# A nanobody against the helix and strand edge of a HigB toxin

A site that joins an exposed β-strand to the flank of a helix poses two chemical problems at once. The strand offers backbone hydrogen bonds with strict geometry, while the helix offers an uneven surface of aromatic and aliphatic side chains, and a binder must meet both from a single position. Such a site, bordered by arginines, was the subject here. The target was a HigB family toxin from a type II toxin-antitoxin system of Dyadobacter, and the binder was a nanobody (VHH) of 115 residues.

Target sequence: MFCSNNREFAHPLDRWYDQALKANWASFSDVKQTCNSVDSIGNALFVFNIGGNKCRLIARILFKKRTLYIRFIGTHKEYDKVNLSKL

Starting design: QVQLQESGGGLVQAGGSLRLSCAASGSISNAYALTWYRQAPGKQREWVATMAPGGRLMYASSVEGRFTLSRDNAKNTVYLQMNSLKPEDTAVYYCNLKFRGVDYWGQGTQVTVSS

Structure prediction before any mutation:
């Protein structure tokens, strides 16, 4: 249900979504405990490796506002072409 | 048993605003998540936004900065404030409540954004 456009990775993306839904992330450290492969890329953006590094999800996470925005979901190759300054 | 009723849909010009309501009936005190989905004709159902049990808000990129979730606990109602509407937002909007492994769905409310 969550991932309508990335059906190849639907199962691991839905698992990520369930983790994010249940988590009480207050800091990057909390996110890393849940999702070991996450990286901070500045401007409150975080990159998650999903499906054995084949899928990338970028979220903006505003910890104090307790709000998360999904900014990008795509393949590793699509991620390499993303202009991160425009997210 | 939980019944959900969406309301607030309608016809609006691009750039306009609507507020959708999802009112729950029956006794629900410990909902895990309340989610808005939308479905345009001929398209798959798309996730829009979720209010998680801990109160964290999650939004799809397509609605970031334009849509806002809020809750009125006294009325057992969750709202989706939709601003700066675009023709691409035209769809039937459904609310979903996930509670103890069971999904509850409303019947949907039509939102039509004309250019």
């Amino acid at each position: 249900m969550f991932c309508s456009n990335n059906r190849e990775f639907a199962h691991p993306l839905d698992r990520w979504y369930d983790q994010a839904l249940k988590a009480n992330w207050a800091s990057f450290s909390d996110v890393k405990q849940t999702c070991n492969s996450v990286d901070s890329i500045g401007n409150a953006l975080f990159v998650f490796n999903i499906g054995g590094n084949k899928c990338r999800l970028i979220a903006r996470i505003l910890f104090k506002k307790r709000t998360l925005y999904i900014r990008f979901i795509g393949t590793h190759k699509e991620y390499d072409k993303v202009n991160l300054s425009k997210l | 048993q939980v019944q959900l009723q969406e309301s607030g849909g309608g016809l609006v010009q691009a750039g306009g605003s609507l507020r959708l309501s999802c009112a729950a009936s029956g006794s629900i005190s410990n909902a895990y998540a309340l989610t808005w989905y939308r479905q345009a004709p001929g398209k798959q159902r798309e996730w829009v936004a979720t209010m998680a049990p801990g109160g964290r808000l999650m939004y799809a990129s397509s609605v970031e900065g334009r849509f806002t979730l809020s809750r009125d606990n006294a009325k057992n109602t969750v709202y989706l404030q939709m601003n700066s509407l675009k023709p691409e937002d035209t769809a039937v909007y459904y609310c979903n409540l996930k509670f103890r492994g069971v999904d509850y769905w409303g019947q949907g409310t039509q939102v039509t954004v004309s250019s």

All structures were computer models, and every effect on binding was predicted from them rather than measured. Residues are numbered sequentially along each chain, not by an antibody scheme.

In the starting model, the binder's L57 and Y59, in the second complementarity-determining region (CDR2), and its framework residue S61 paired backbone to backbone with the target strand at R66, L68 and I70. Binder residues T50, A52 and M58 met the target helix at Y17 and L21. From the framework, W47 lay against the target's F2, Y17 and I70, and E64 formed salt bridges with its R60 and R71. Each round made one edit to the best design so far.

## The CDR2 turn and the strand edge

Round 1 set G55K against the starting design, and the predicted advantage lay with the starting design by a wide margin. The binder's G55 had only grazed the target's R66, and with lysine there the complex could not be modelled reliably. A positive charge beside an arginine may have been unwelcome, but the turn may simply have needed the backbone freedom of glycine.

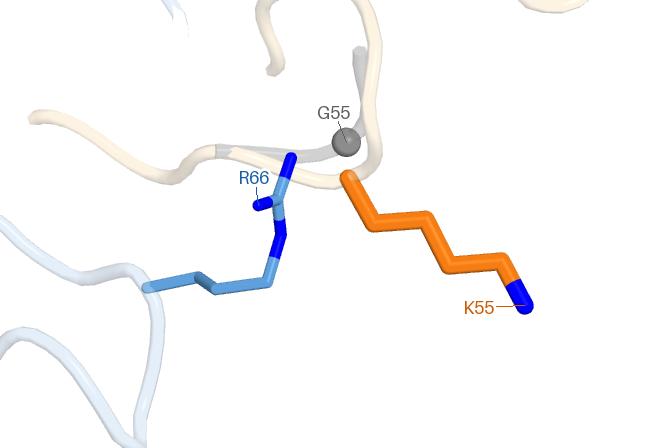
G55K beside the target's R66, with the variant laid onto the earlier pose, the old side chain in gray, the new one in orange and the target in blue. Throughout, dashed lines are the polar contacts of just the one model drawn; some don't hold up in repeat predictions, and the text doesn't count them.

In round 2, the predicted outcome of G54W for engagement of the target was a large loss. The backbone of the binder's G54 had been hydrogen-bonded to the target's R66, whereas the tryptophan variant found no convincing placement. The indole was probably too bulky for the space at the end of the target helix.

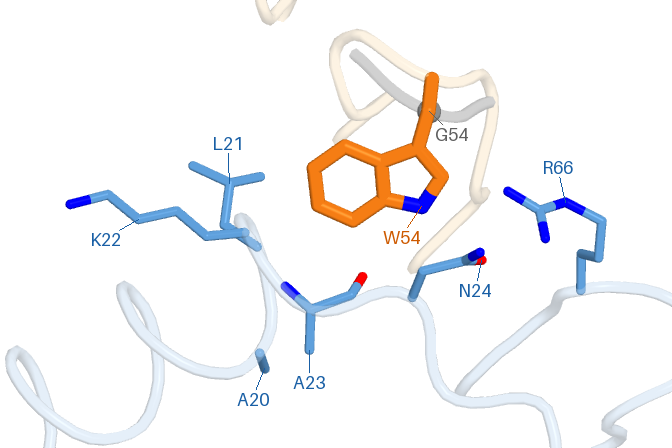
G54W laid onto the earlier pose, with target residues A20 to N24 and R66.

Under the G54N variant of round 3, interaction with the target was predicted to be strongly favoured. Asparagine kept the backbone bond to the target's R66 and added hydrogen bonds to its N24 and the backbone of its A23. Elsewhere, the binder's T50 gained packing against the target's Y17. A compact amide, able to donate and accept hydrogen bonds, appeared well suited to the polar groups exposed where the helix ends. G54N was carried forward.

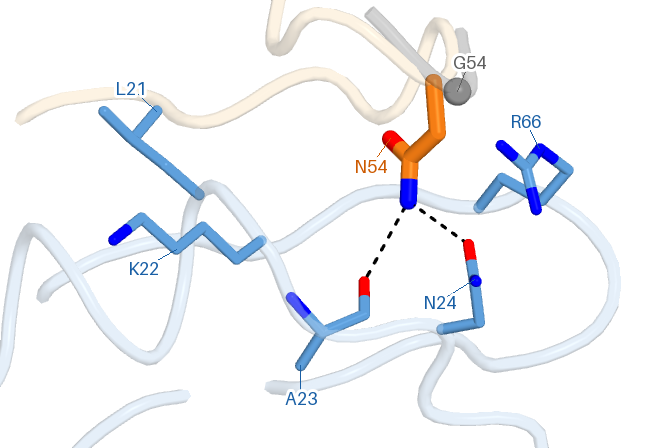
G54N with target residues L21 to N24 and R66.

With L57D, in round 4, the binder was expected to bind far less tightly than the best design so far. Its L57 had paired through the backbone with the target's R66 and L68, but aspartate held no lasting contact. Aspartate is a poor strand former and is costly to remove from water, which may explain how a side-chain change undid main-chain bonds.

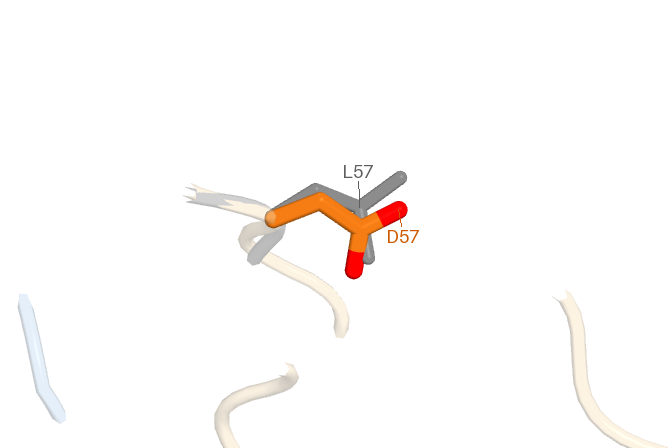
L57D, with the old binder laid onto the new pose and no target residue close enough to draw.

Engineered into the best design so far in round 5, N54Y loosened predicted binding. Tyrosine retained the backbone bond to the target's R66 but gave up the bonds to its A23 and N24. This supported the idea that asparagine had helped through its amide, beyond merely filling space.

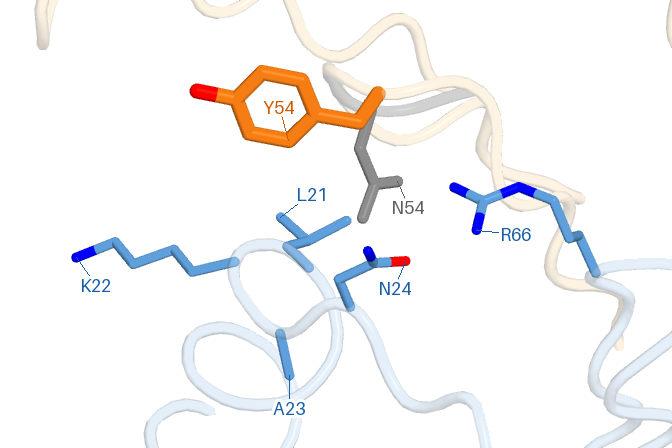
N54Y with target residues L21 to N24 and R66.

Round 6 compared G55Q with the best design so far, and the computed advantage went heavily to the existing design. The binder adopted a different pose, in which glutamine lacked even glycine's light touch on the target's R66. Since glutamine is neutral, charge repulsion could not be a general explanation for the losses at this position.

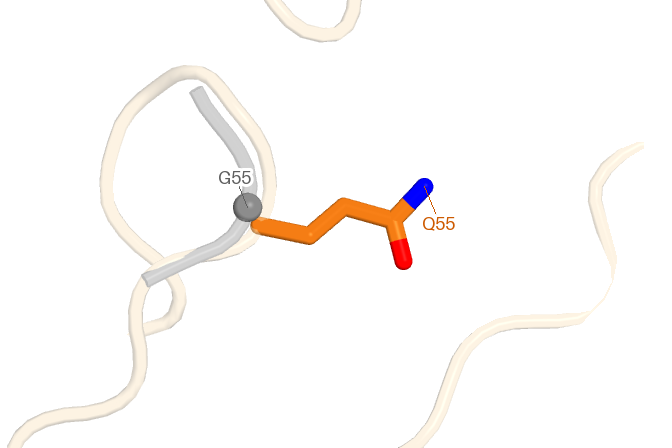
G55Q, with the old binder laid onto the new pose and no target residue within drawing range.

In round 7, the predicted outcome of Y59F was essentially no change. Like tyrosine, phenylalanine rested on the target's T67 and Y69 and paired through its backbone with L68 and I70, so the hydroxyl seemed dispensable. New contacts from the binder's A33 to the target's L21, and from the binder's M58 to the target's W16, brought no evident benefit. The tyrosine was kept.

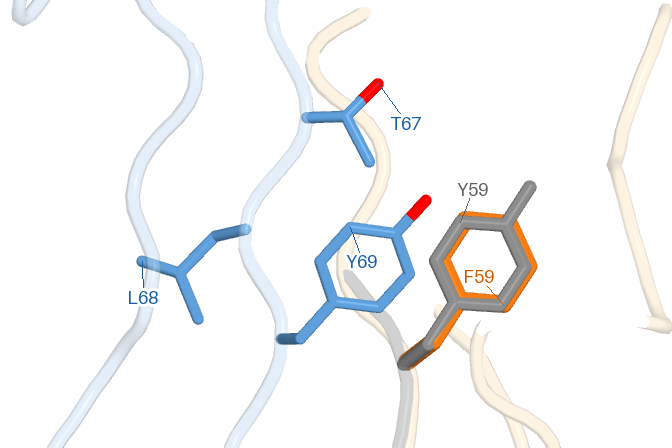
Y59F with target residues T67, L68 and Y69.

## The helix face and the neighbouring binder loops

Under the T50W variant of round 8, interaction was predicted to be strongly disfavoured. The binder's T50, in CDR2, had both hydrogen-bonded to the target's Y17 and nestled against it. With tryptophan, no dependable pose emerged. Threonine supplies a hydroxyl and a methyl group in very little volume, and there was probably no room for an indole in its place.

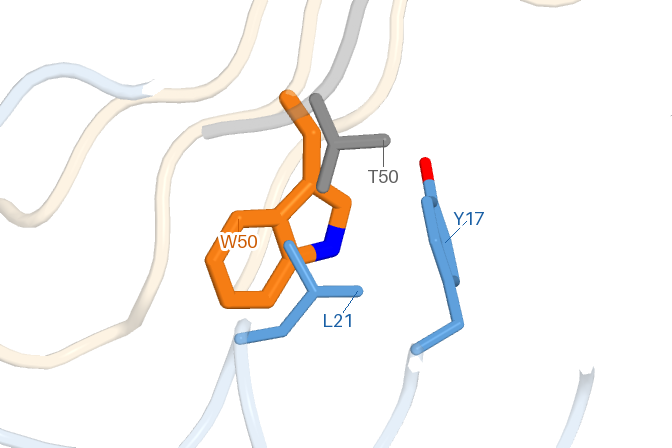
T50W with target residues Y17 and L21.

With T35M, in round 9, the binder was expected to bind much less tightly. In the best design so far, this CDR1 threonine also hydrogen-bonded to the target's Y17, which methionine only brushed. The binder's A33 and P53 gained contact with the target's L21, while its M58 lost contact with the target's A20. The longer, nonpolar side chain may have shifted the fit against the helix as well as removing a polar partner.

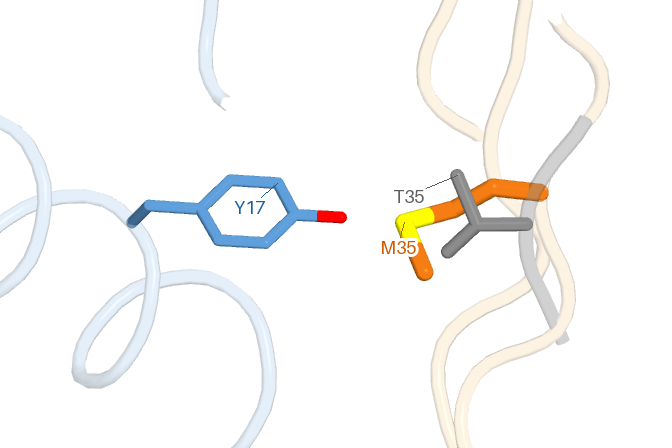
T35M with the target's Y17.

Introduced in round 10, A33S left predicted binding about where it was. The CDR1 alanine had made no consistent contact, and serine just reached the target's L21, whose side chain offers a hydroxyl nothing to bond with. The binder's M58 again picked up the target's W16. Position 33 appeared to be peripheral, and the edit was not retained.

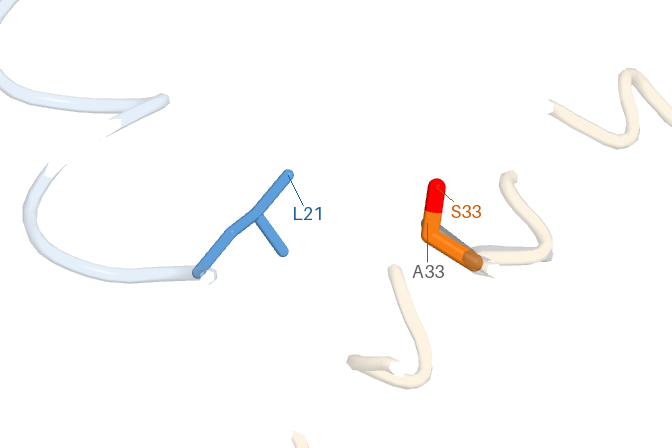
A33S with the target's L21.

Round 11 weighed G55N against the best design so far, which kept a large predicted advantage. The pose changed, and the glancing contact with the target's R66 disappeared. Asparagine can often stand in for glycine in turns, yet it fared badly here, as lysine and glutamine had. The likeliest inference was that the turn needed a conformation or a close approach that these side chains prevented.

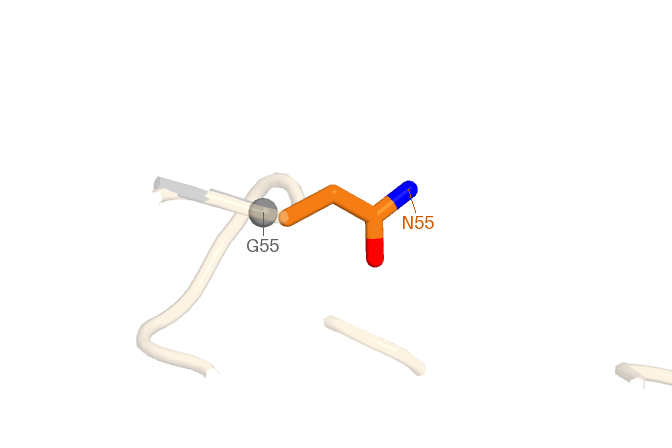
G55N, with the old binder laid onto the new pose and no target residue near enough to show.

In round 12, the modelled outcome of L57F for engagement of the target was a loss. The backbone bonds to the target's R66 and L68 survived, so the contacts did not explain the result. Taken with L57D, it suggested a preference for an aliphatic side chain, with an aromatic ring less damaging than a carboxylate.

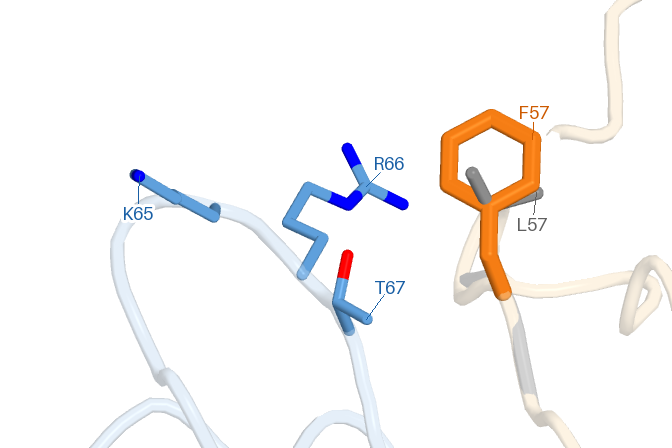
L57F with target residues K65, R66 and T67.

Under the A52M variant of round 13, interaction was computed to be heavily disfavoured. The methyl group of the binder's A52, in CDR2, had sat against the target's L21, and the methionine variant could not be placed with confidence. Both side chains are nonpolar, which pointed to size as the difficulty.

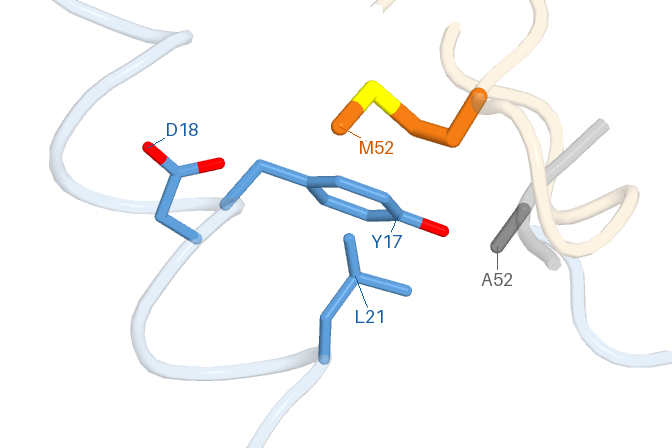
A52M with target residues Y17, D18 and L21.

With T50Y, in round 14, the binder was expected to bind far less tightly. Threonine's hydrogen bond and packing with the target's Y17 gave way to a complex with no well-defined arrangement. Tyrosine also has a hydroxyl, but holds it much farther from the backbone. As with tryptophan, the ring probably crowded the helix.

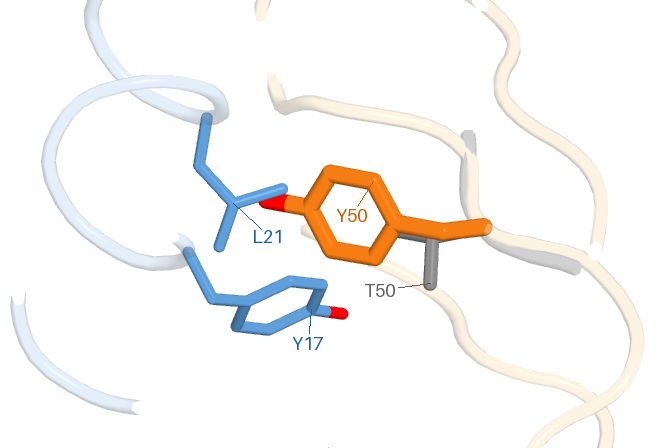
T50Y laid onto the earlier pose, with target residues Y17 and L21.

## In and around the groove between helix and strand

Engineered into the best design so far in round 15, R56F tightened predicted binding. The CDR2 arginine had hydrogen-bonded to the backbone of the target's A20 and A23 while lying against its R66. Phenylalanine gave up those bonds and spread across the target's R66, T67 and L68, and the binder's M58 gained contact with the target's W16. Covering nonpolar surface, and perhaps removing a positive charge from beside another, apparently outweighed the lost bonds. R56F was carried forward with G54N.

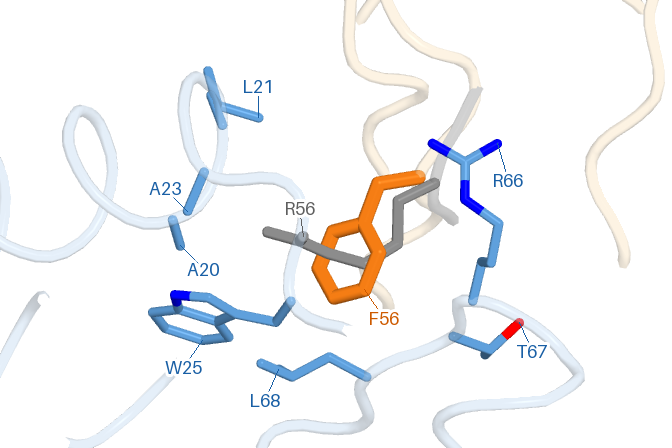
R56F with target residues A20, L21, A23, W25 and R66 to L68.

Round 16 matched K98R against this new best design, and the prediction was roughly a tie. The CDR3 lysine had no persistent partner, whereas arginine formed a salt bridge with D18 on the target helix. Ion pairs near solvent often repay little more than the cost of desolvating and ordering them, which may have been the case here. The lysine stayed.

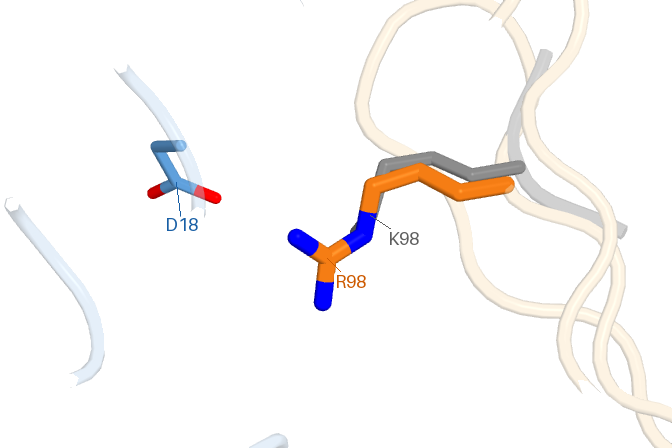
K98R with the target's D18.

In round 17, the predicted outcome of A52I was a large loss. Isoleucine still touched the target's L21, and the binder's F56 gained contact with the target's I61. However, the binder's N54 lost hydrogen bonds to the target's A23 backbone and R66, and its Y37 came away from the target's M1. Together with A52M, this suggested that extra bulk at position 52 pushed other parts of the interface out of alignment.

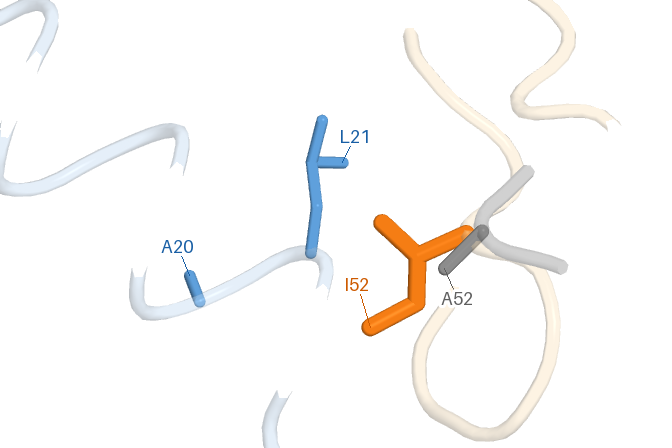
A52I with target residues A20 and L21.

Under the F56D variant of round 18, interaction was predicted to be strongly disfavoured. Aspartate stayed against the target's R66 and formed a salt bridge with it, but no longer reached T67 or L68. The binder's N54 also lost its hydrogen bonding to that arginine, including the backbone bond. Phenylalanine had now outperformed side chains of either charge, so nonpolar coverage seemed to matter more here than charge pairing.

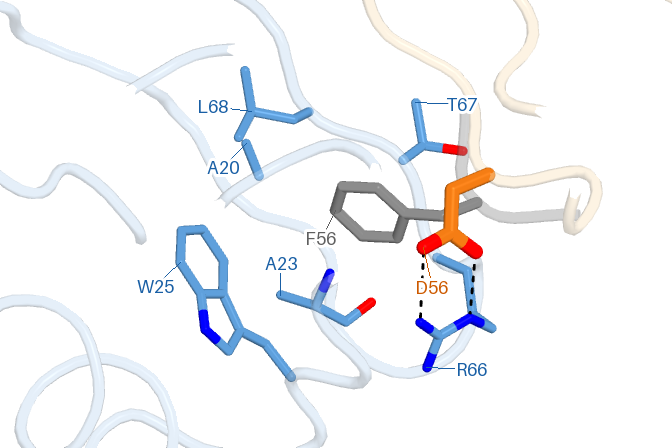
F56D with target residues A20, A23, W25 and R66 to L68.

With M58F, in round 19, the binder was expected to bind more tightly. The CDR2 methionine had touched the target's W16, Y17, A20 and L68, while phenylalanine settled on A20, L21 and L68. The binder's N54 exchanged hydrogen bonds to the target's A23 and R66 for one to the L21 backbone and packing on N24, though its own backbone stayed bonded to R66. The binder's T35 lost its bond to the target's Y17. A rigid ring may have fitted the aliphatic patch better than a flexible chain, although the accompanying shifts left the cause uncertain. M58F was carried forward.

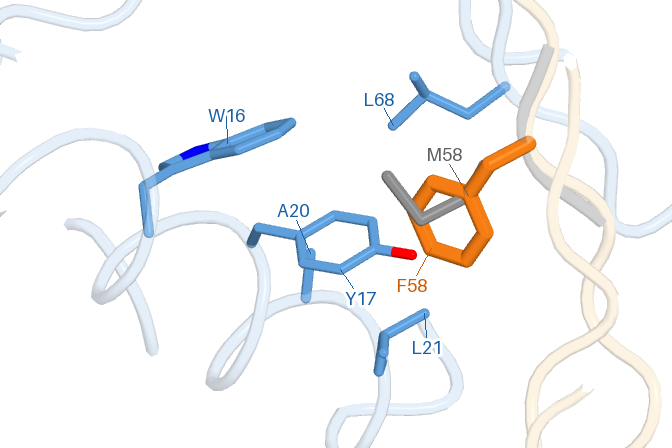
M58F with target residues W16, Y17, A20, L21 and L68.

## The interface as a whole

The best design overall combined G54N, R56F and M58F. It was predicted to bind far better than the starting design, and its interface was modelled with confidence.

Final design: QVQLQESGGGLVQAGGSLRLSCAASGSISNAYALTWYRQAPGKQREWVATMAPNGFLFYASSVEGRFTLSRDNAKNTVYLQMNSLKPEDTAVYYCNLKFRGVDYWGQGTQVTVSS

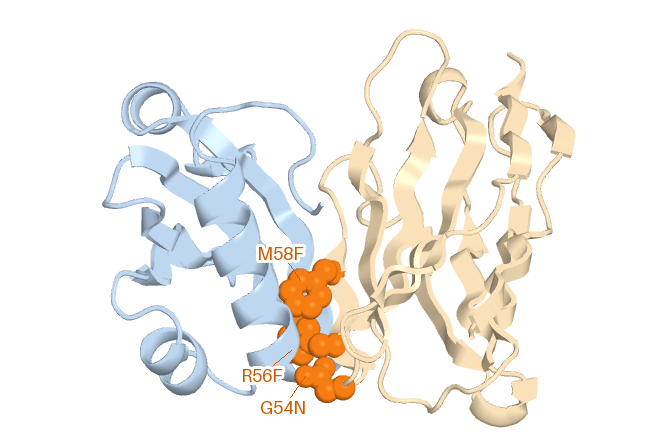
The final complex, with the target in pale blue, the binder in pale orange and the side chains changed by G54N, R56F and M58F as orange spheres.

The predictions favoured a binder that paired with the target's strand edge through the backbone of positions 57, 59 and 61. Leucine was preferred at 57, and either tyrosine or phenylalanine served at 59. Framework contacts flanked this pairing, notably W47 on the target's F2 and I70 and E64 with its R60 and R71, although no edit tested them.

Beside the strand, the models favoured phenylalanine at binder positions 56 and 58. In the final complex, the first covered the target's N24, W25 and R66 to L68, and the second bridged its helix and strand. A small amide at binder position 54 suited the polar end of the helix.

The predictions argued against added bulk where the binder already had small residues, preferring threonine at 35 and 50, alanine at 52 and glycine at 55. They also disfavoured large aromatics at 54 and aspartate at 56 or 57, and new salt bridges brought no net gain. The favoured pattern was aromatic packing in the groove, compact side chains against the helix and an undisturbed backbone pairing along the strand.